The site on this Bacillaceae gamma-glutamylcyclotransferase family protein poses a mixed chemical problem. Aromatic and aliphatic side chains lie among acidic and basic ones, so a binder must cover nonpolar surface while accommodating charges of both signs. Here a 63-residue minibinder meets it mainly through its second helix.

Target sequence: MKDHLVFVYGTLRKGEKYSYYLNKAECLEENCTIEGQLYDTGWGYPALLLESGIVPVKGELYRVSSEQLKELDRLEDYEEYGANNLYERIITKVTTEKGEQEAIVYVMASIKDHFNKIDGNDWILRKK

Starting binder sequence: RLTVEEMRRQFERYLRENAGSDDLPLQADAQRLARRIRFAGDDSAEYEPEAREVLRRIEAAAA

Here is the predicted structure of the unmutated complex.
């Protein structure tokens, strides 16, 4: 079965509310980044857009099975052939201390006006 | 009779109370619906049938 690399930046990160989805997955990098901009939805989770940010988006890189990827898709409300996904699944370049890797990331298709940019592009350090 | 907004609150309560449970599909469906309802705002009524089905699953799991 093919393994997949997934970059996570929000509620799936270590210590966050859905981190248990990745309990059985291998964390390859705890400190890596992508280009983008995080927004706080005000609803308890971030939204990631691929627009240029001032600083890189902080996240973690995991190796997951195809079965685990299907579980993440369900959590993130992504359907491969869906017409109106709230999140899209794309391949992006992840910067690690060991170099660049390609990984799957979930990005939001659109935002609401009340979403606020996350200063520093790090969901964990945003402070509650 | 529960409104869509009241059902969303029950999904969010379920998620808090059942974090880390083995029923990942139900958790994912509850989170997905809660997110869709919040995103739809005034248009959330379209989610009523699906929300009632997920609520039924949550209630059955508690029995």
């Amino acid at each position: 079965m093919k393994d997949h690399l997934v970059f996570v930046y929000g509620t799936l990160r270590k210590g966050e509310k859905y981190s248990y989805y990745l309990n059985k997955a291998e964390c390859l990098e705890e400190n890596c980044t992508i280009e983008g901009q995080l927004y706080d939805t005000g609803w308890g989770y971030p939204a990631l857009l691929l627009e240029s940010g001032i600083v890189p988006v902080k996240g973690e890189l995991y190796r997951v099975s195809s079965e685990q990827l299907k579980e993440l898709d369900r959590l993130e409300d992504y359907e491969e052939y869906g017409a109106n996904n709230l999140y899209e699944r794309i391949i992006t370049k992840v910067t690690t201390e060991k170099g660049e890797q390609e990984a799957i990331v979930y990005v939001m298709a659109s935002i609401k006006d009340h979403f606020n940019k996350i200063d520093g592009n790090d969901w964990i350090l945003r402070k509650k | 009779r529960l409104t869509v907004e009241e059902m969303r609150r029950q999904f969010e309560r379920y998620l808090r109370e059942n974090a880390g449970s083995d029923d990942l599909p139900l958790q994912a469906d509850a989170q997905r619906l809660a997110r869709r309802i919040r995103f739809a705002g005034d248009d959330s009524a379209e989610y009523e049938p699906e929300a009632r089905e997920v609520l039924r699953r949550i209630e059955a799991a508690a029995a």

All structures and effects on binding are computed, not measured. Each mutant is made from, and compared with, the baseline, the best binder up to that point.

## Mutant 1

Arginine 32, which lies in helix 2 against the target's Asp77, is changed to leucine. The mutant is expected to be a weaker binder. It has no reliable pose, but leucine plausibly makes a poor neighbour for a carboxylate.

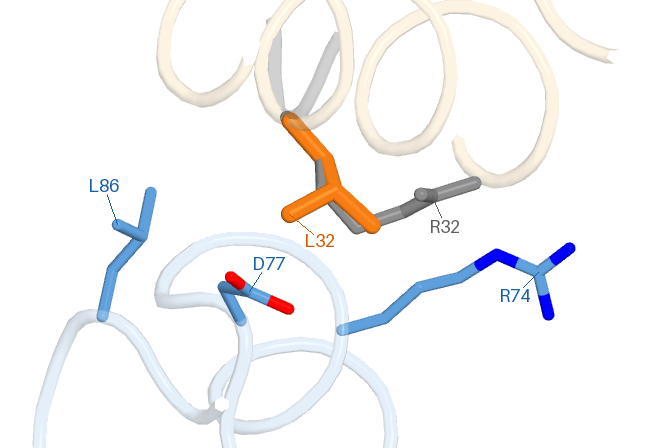
Arginine 32 (gray) to leucine (orange), with target Arg74, Asp77 and Leu86 in blue. In every panel, a dashed line is a polar contact in that particular model; the text goes by what most predictions agree on, which may be fewer bonds.

## Mutant 2

The change is arginine 36 to glutamate. This arginine forms a salt bridge with the target's Asp77, hydrogen-bonds to its Asn84 backbone and touches its Leu86. Weaker binding is expected. The complex cannot be modelled with confidence, probably because repulsion replaces attraction at Asp77.

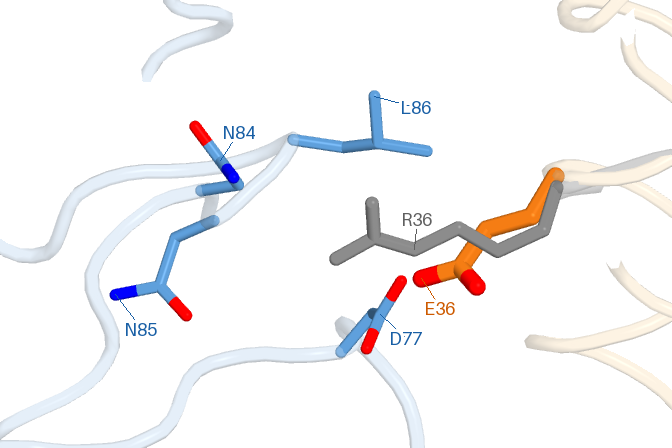
Arginine 36 to glutamate, overlaid on the baseline pose, with target Asp77, Asn84 and Leu86.

## Mutant 3

This mutant combines arginine 35 to proline, arginine 38 to tyrosine and phenylalanine 39 to tyrosine. On the target, the first pairs with Glu76 and touches Tyr45, Leu86 and Tyr87, the second rests on Trp43, and the third sits among Trp43, Leu86, Met108, Lys112 and Phe115.

The combination is expected to be a weaker binder, and its placement is uncertain. Proline could disrupt helix 2, although no single change can be blamed.

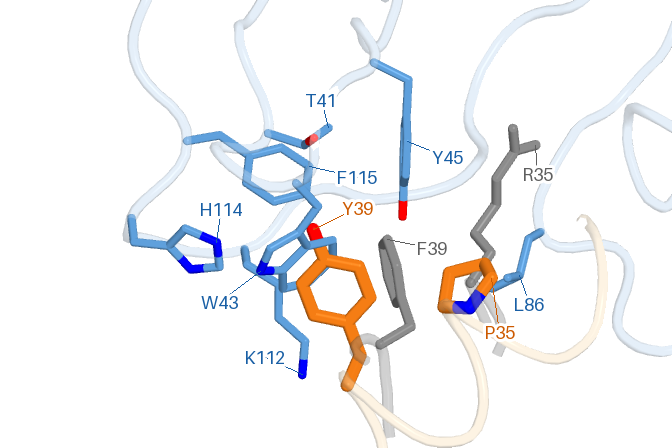
Phenylalanine 39 to tyrosine and arginine 35 to proline, overlaid on the baseline pose, near target Trp43, Tyr45 and Leu86.

## Mutant 4

Changing aspartate 29 to proline replaces a salt-bridge partner of the target's Arg74. A weaker binder is expected, and no dependable pose emerges. Proline lacks both the charge and the backbone NH that a helix uses for hydrogen bonding, and either loss could matter.

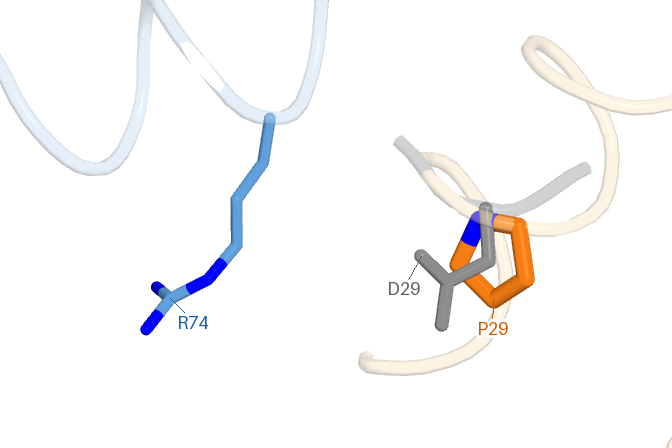
Aspartate 29 to proline, with target Arg74.

## Mutant 5

Early in helix 2, proline 25 only grazes the target's Arg74 and is changed to isoleucine. This mutant is expected to be a stronger binder and becomes the baseline.

Ile25 packs against Arg74, and the binder's Ala28 gains a backbone hydrogen bond with the target's Tyr21. The larger side chain probably covers the nonpolar stem of the arginine better.

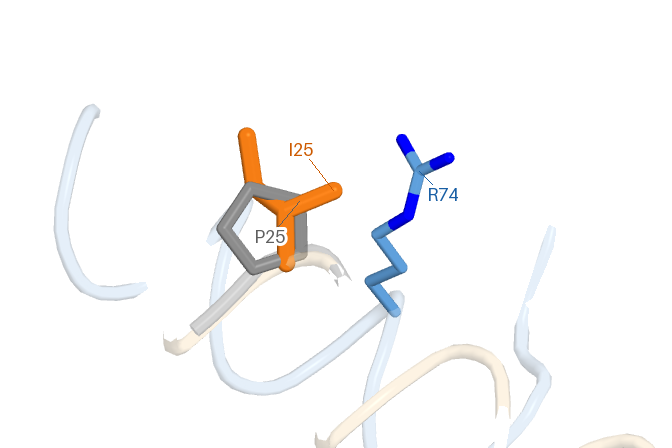
Proline 25 to isoleucine, with target Arg74.

## Mutant 6

The changes are leucine 15 to alanine, leucine 24 to tyrosine and alanine 28 to valine. Leu15, in helix 1, touches the target's Tyr18. Leu24 rests on the target's Tyr20 and Tyr21, and Ala28 on its Arg74 and Leu75, both with backbone hydrogen bonds to Tyr21.

The expected result is a weaker binder, with no well-defined pose. Lost packing at position 15 or crowding at 24 or 28 could be responsible, but the effects cannot be separated.

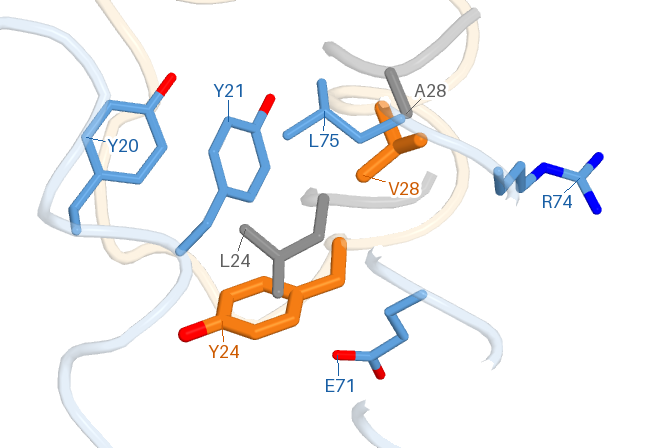
Alanine 28 to valine and leucine 24 to tyrosine, near target Tyr20, Tyr21, Arg74 and Leu75.

## Mutant 7

Glutamine 31 hydrogen-bonds to the target's Tyr18 and packs against that ring and Leu75. With the change to glutamate, the design is expected to be a much stronger binder, and it takes over as baseline.

Glu31 keeps those contacts and adds a salt bridge to the target's Lys17, while the binder's Arg35 loses touch with the target's Tyr87. Adding a complementary charge with little change in shape may explain the gain.

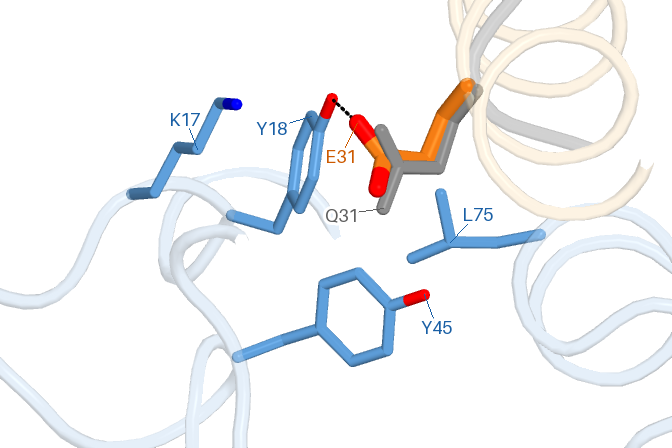
Glutamine 31 to glutamate, with target Lys17, Tyr18 and Leu75.

## Mutant 8

Alanine 28, tucked against the target's Tyr21, Arg74 and Leu75, is changed to aspartate. A much weaker binder is expected, and it cannot be placed reliably. Despite the nearby arginine, this spot is probably too tight or too nonpolar for a carboxylate.

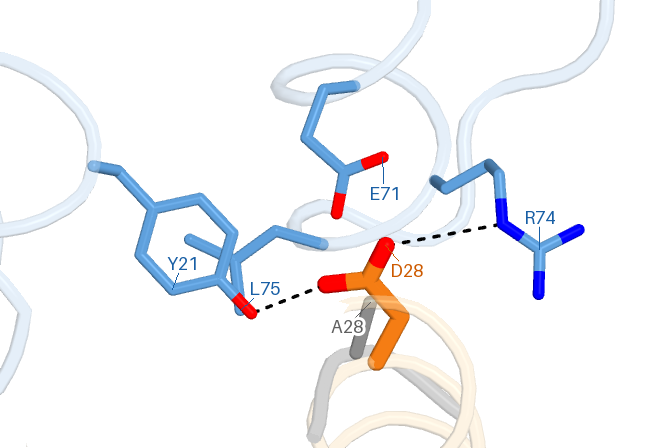
Alanine 28 to aspartate, with target Tyr21, Arg74 and Leu75.

## Mutant 9

The change of glutamine 27 to valine replaces a hydrogen-bond partner of the target's Tyr20. The mutant is expected to bind more strongly and is carried forward. Val27 packs against the target's Tyr18 and Tyr21, suggesting that nonpolar contact with these rings is worth more than the lost hydrogen bond.

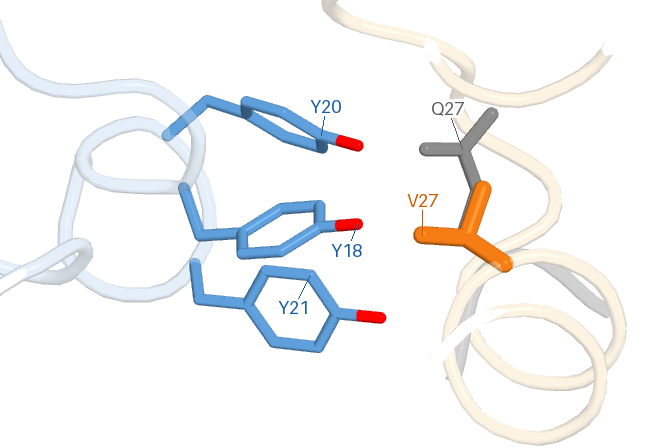
Glutamine 27 to valine, with target Tyr18, Tyr20 and Tyr21.

## Mutant 10

Phenylalanine 39, which touches the target's Trp43, Leu86, Met108, Lys112 and Phe115, is changed to methionine. Expected binding is about the same, so the baseline stays.

Met39 retains Trp43, Leu86 and Lys112, including a backbone hydrogen bond to the last, but gives up Met108 and Phe115. The binder's Arg36 also leaves the target's Leu86. A flexible nonpolar chain apparently serves as well as a ring.

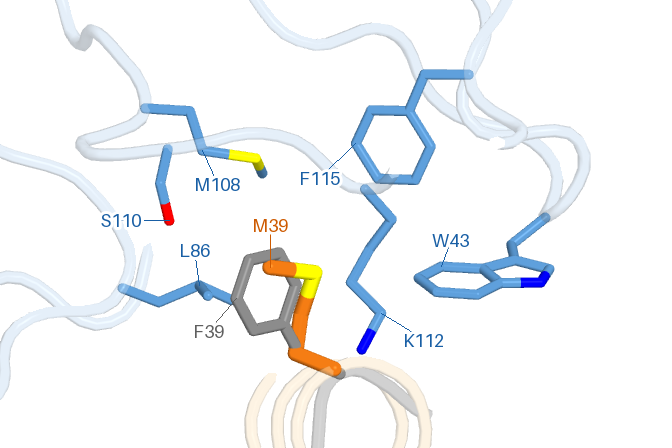
Phenylalanine 39 to methionine, among target Trp43, Leu86, Met108, Lys112 and Phe115.

## Mutant 11

Glutamate 31, in contact with the target's Lys17, Tyr18 and Leu75, is changed to valine. The mutant is expected to be a comparable binder and is not adopted.

Val31 still packs on Tyr18 and Leu75, without the salt bridge or hydrogen bond. The salt bridge is thus apparently dispensable. Valine may compensate by being cheaper to strip of water, and the binder's Arg32 no longer lies near the like charge of the target's Arg74.

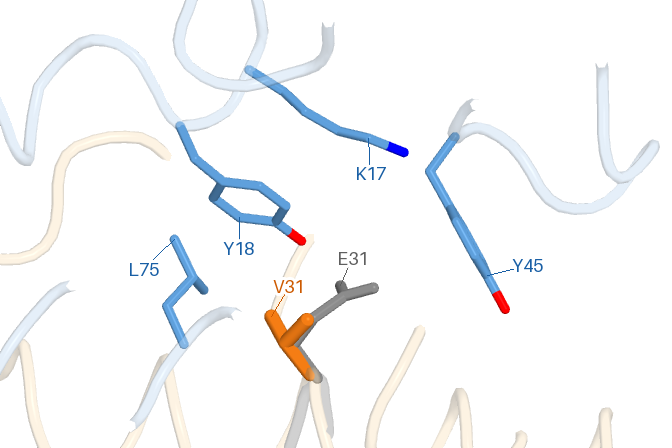
Glutamate 31 to valine, with target Lys17, Tyr18 and Leu75.

## Mutant 12

Here leucine 33 to methionine accompanies arginine 38 to glutamine and phenylalanine 39 to methionine. Leu33 has no steady target contact, Arg38 lies on the target's Trp43, and Phe39 fills the neighbouring nonpolar patch. The design is expected to be a stronger binder, and all three changes enter the baseline.

Met33 likewise lacks a steady contact. Gln38 keeps Trp43 and adds a hydrogen bond to the target's Tyr45, while Met39 holds the patch except for Met108. The binder's Arg32 gains packing on the target's Arg74, and its Arg36 loses the bond to the target's Asn84. Since Met39 alone made little difference, the Tyr45 bond is a plausible contributor, but its effect is not isolated.

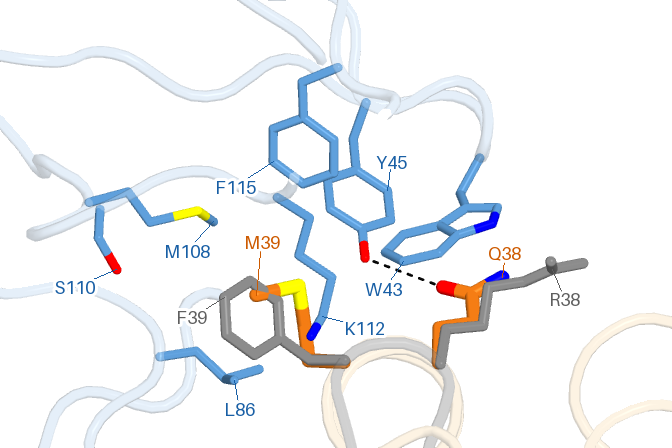
Phenylalanine 39 to methionine and arginine 38 to glutamine, near target Trp43, Tyr45 and Leu86.

## Mutant 13

Arginine 35, packed on the target's Tyr45 and paired with its Glu76, is changed to methionine. Binding is expected to weaken. Met35 touches the target's Tyr45, Glu76, Leu86 and Tyr87, and the binder's Met39 trades the target's Phe115 for Met108. The broader packing probably cannot repay the lost salt bridge.

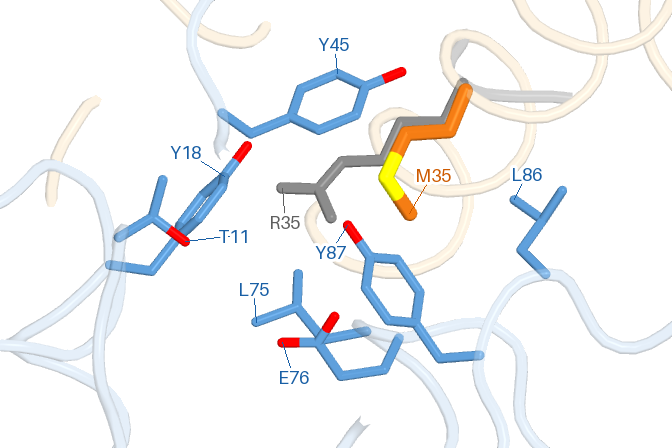
Arginine 35 to methionine, with target Tyr45, Glu76, Leu86 and Tyr87.

## Mutant 14

Isoleucine 25, resting on the target's Arg74, is changed to serine. This is expected to give a weaker binder. Like the original proline, Ser25 hardly reaches Arg74, which supports a role for nonpolar bulk here. New contacts from the binder's Leu24 and Arg35 to the target's Glu71 and Tyr87, respectively, apparently do not compensate.

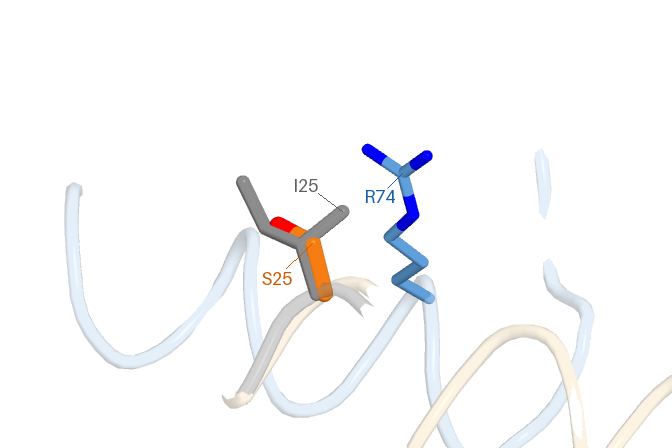
Isoleucine 25 to serine, with target Arg74.

## Mutant 15

Arginine 32 now lies against the target's Asp77 and its like-charged Arg74, and is changed to tyrosine. The mutant is expected to be a far weaker binder, and its pose is unresolved. As with leucine, losing the positive charge beside Asp77 may be costly, and the ring may also fit poorly.

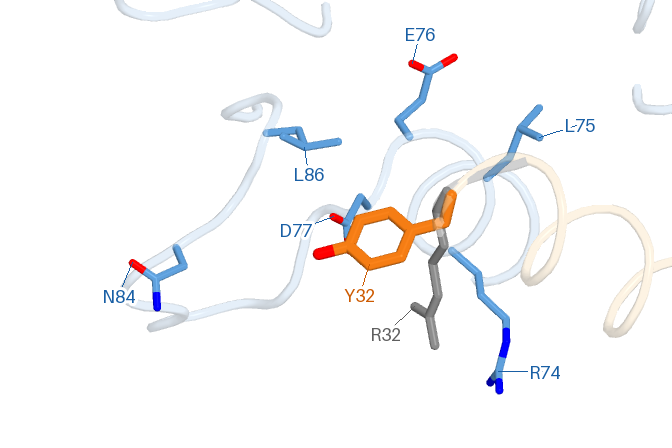
Arginine 32 to tyrosine, overlaid on the baseline pose, with target Arg74 and Asp77.

## Mutant 16

Changing arginine 32 to glutamate reverses the charge between the target's Arg74 and Asp77. Much weaker binding is expected, again without a trustworthy pose. Taken with leucine and tyrosine, this suggests that complementing Asp77 matters more than relieving repulsion from Arg74.

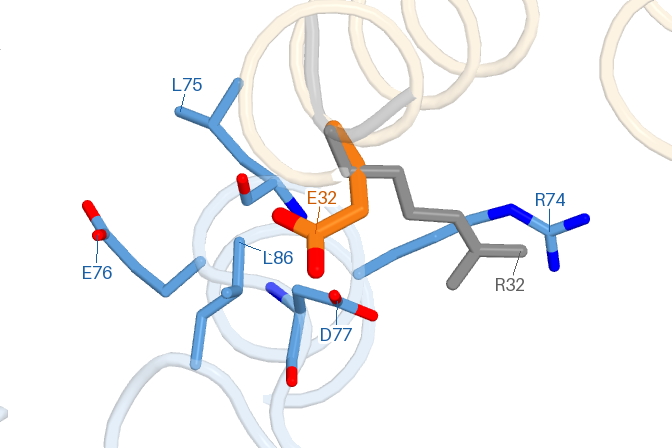
Arginine 32 to glutamate, overlaid on the baseline pose, with target Arg74 and Asp77.

## Mutant 17

Arginine 35, the partner of the target's Tyr45 and Glu76, is changed to phenylalanine. The design is expected to be a much weaker binder and adopts no dependable pose. Like methionine, phenylalanine cannot pair with Glu76, and its rigid ring may be harder to accommodate.

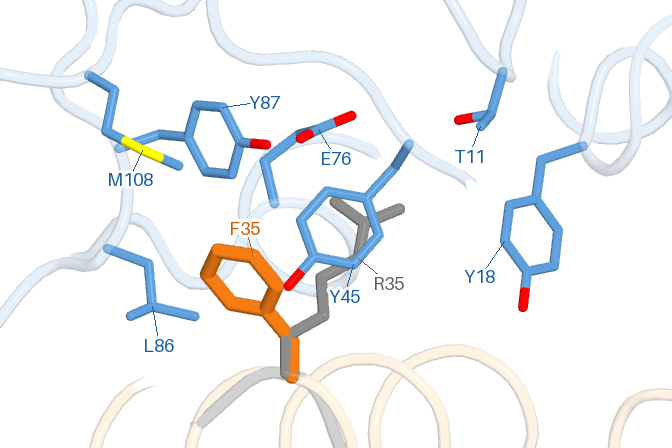
Arginine 35 to phenylalanine, overlaid on the baseline pose, with target Tyr45 and Glu76.

## Mutant 18

Arginine 36, which pairs with the target's Asp77 and touches its Leu86, is changed to lysine. An equivalent binder is expected, and the baseline is retained. Lys36 keeps the salt bridge but loses Leu86, while the binder's Met39 regains the target's Met108. Given the glutamate result, positive charge seems to be the main requirement.

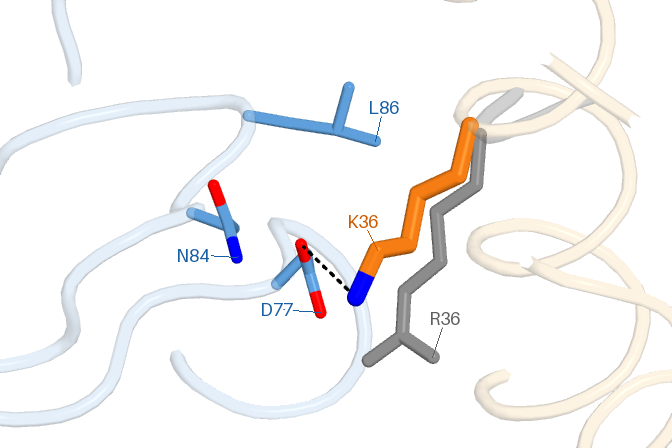
Arginine 36 to lysine, with target Asp77, Asn84 and Leu86.

## What the target favors

The best design is mutant 12, carrying Ile25, Val27, Glu31, Met33, Gln38 and Met39. It has a confidently modelled interface and is expected to be a much stronger binder than the starting design.

Final binder sequence: RLTVEEMRRQFERYLRENAGSDDLILVADAERMARRIQMAGDDSAEYEPEAREVLRRIEAAAA

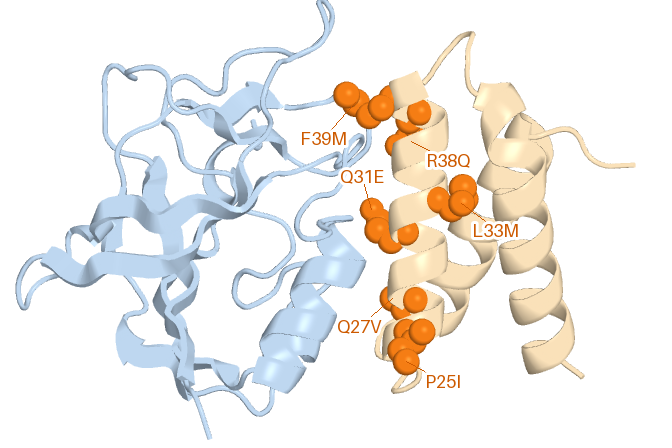
The final complex, with the target pale blue, the binder pale orange and side chains that differ from the start as orange spheres.

The predictions favor a helix that starts with nonpolar contacts: Leu24 and Val27 on the target's tyrosines, Ile25 on its Arg74, and a small Ala28 against its Leu75. The binder's Asp29 pairs with that same arginine, and position 31 takes glutamate or valine beside the target's Tyr18. Further along, they favor arginine at 32 and 35 and arginine or lysine at 36, facing the target's Glu76 and Asp77. Gln38 suits the target's Tyr45, though it was tested only in combination, and methionine or phenylalanine at 39 covers the target's Trp43 and Leu86.

The predictions argue against removing or reversing the positive charges at 32, 35 and 36, and against aspartate at 28, proline at 29, and serine or proline at 25.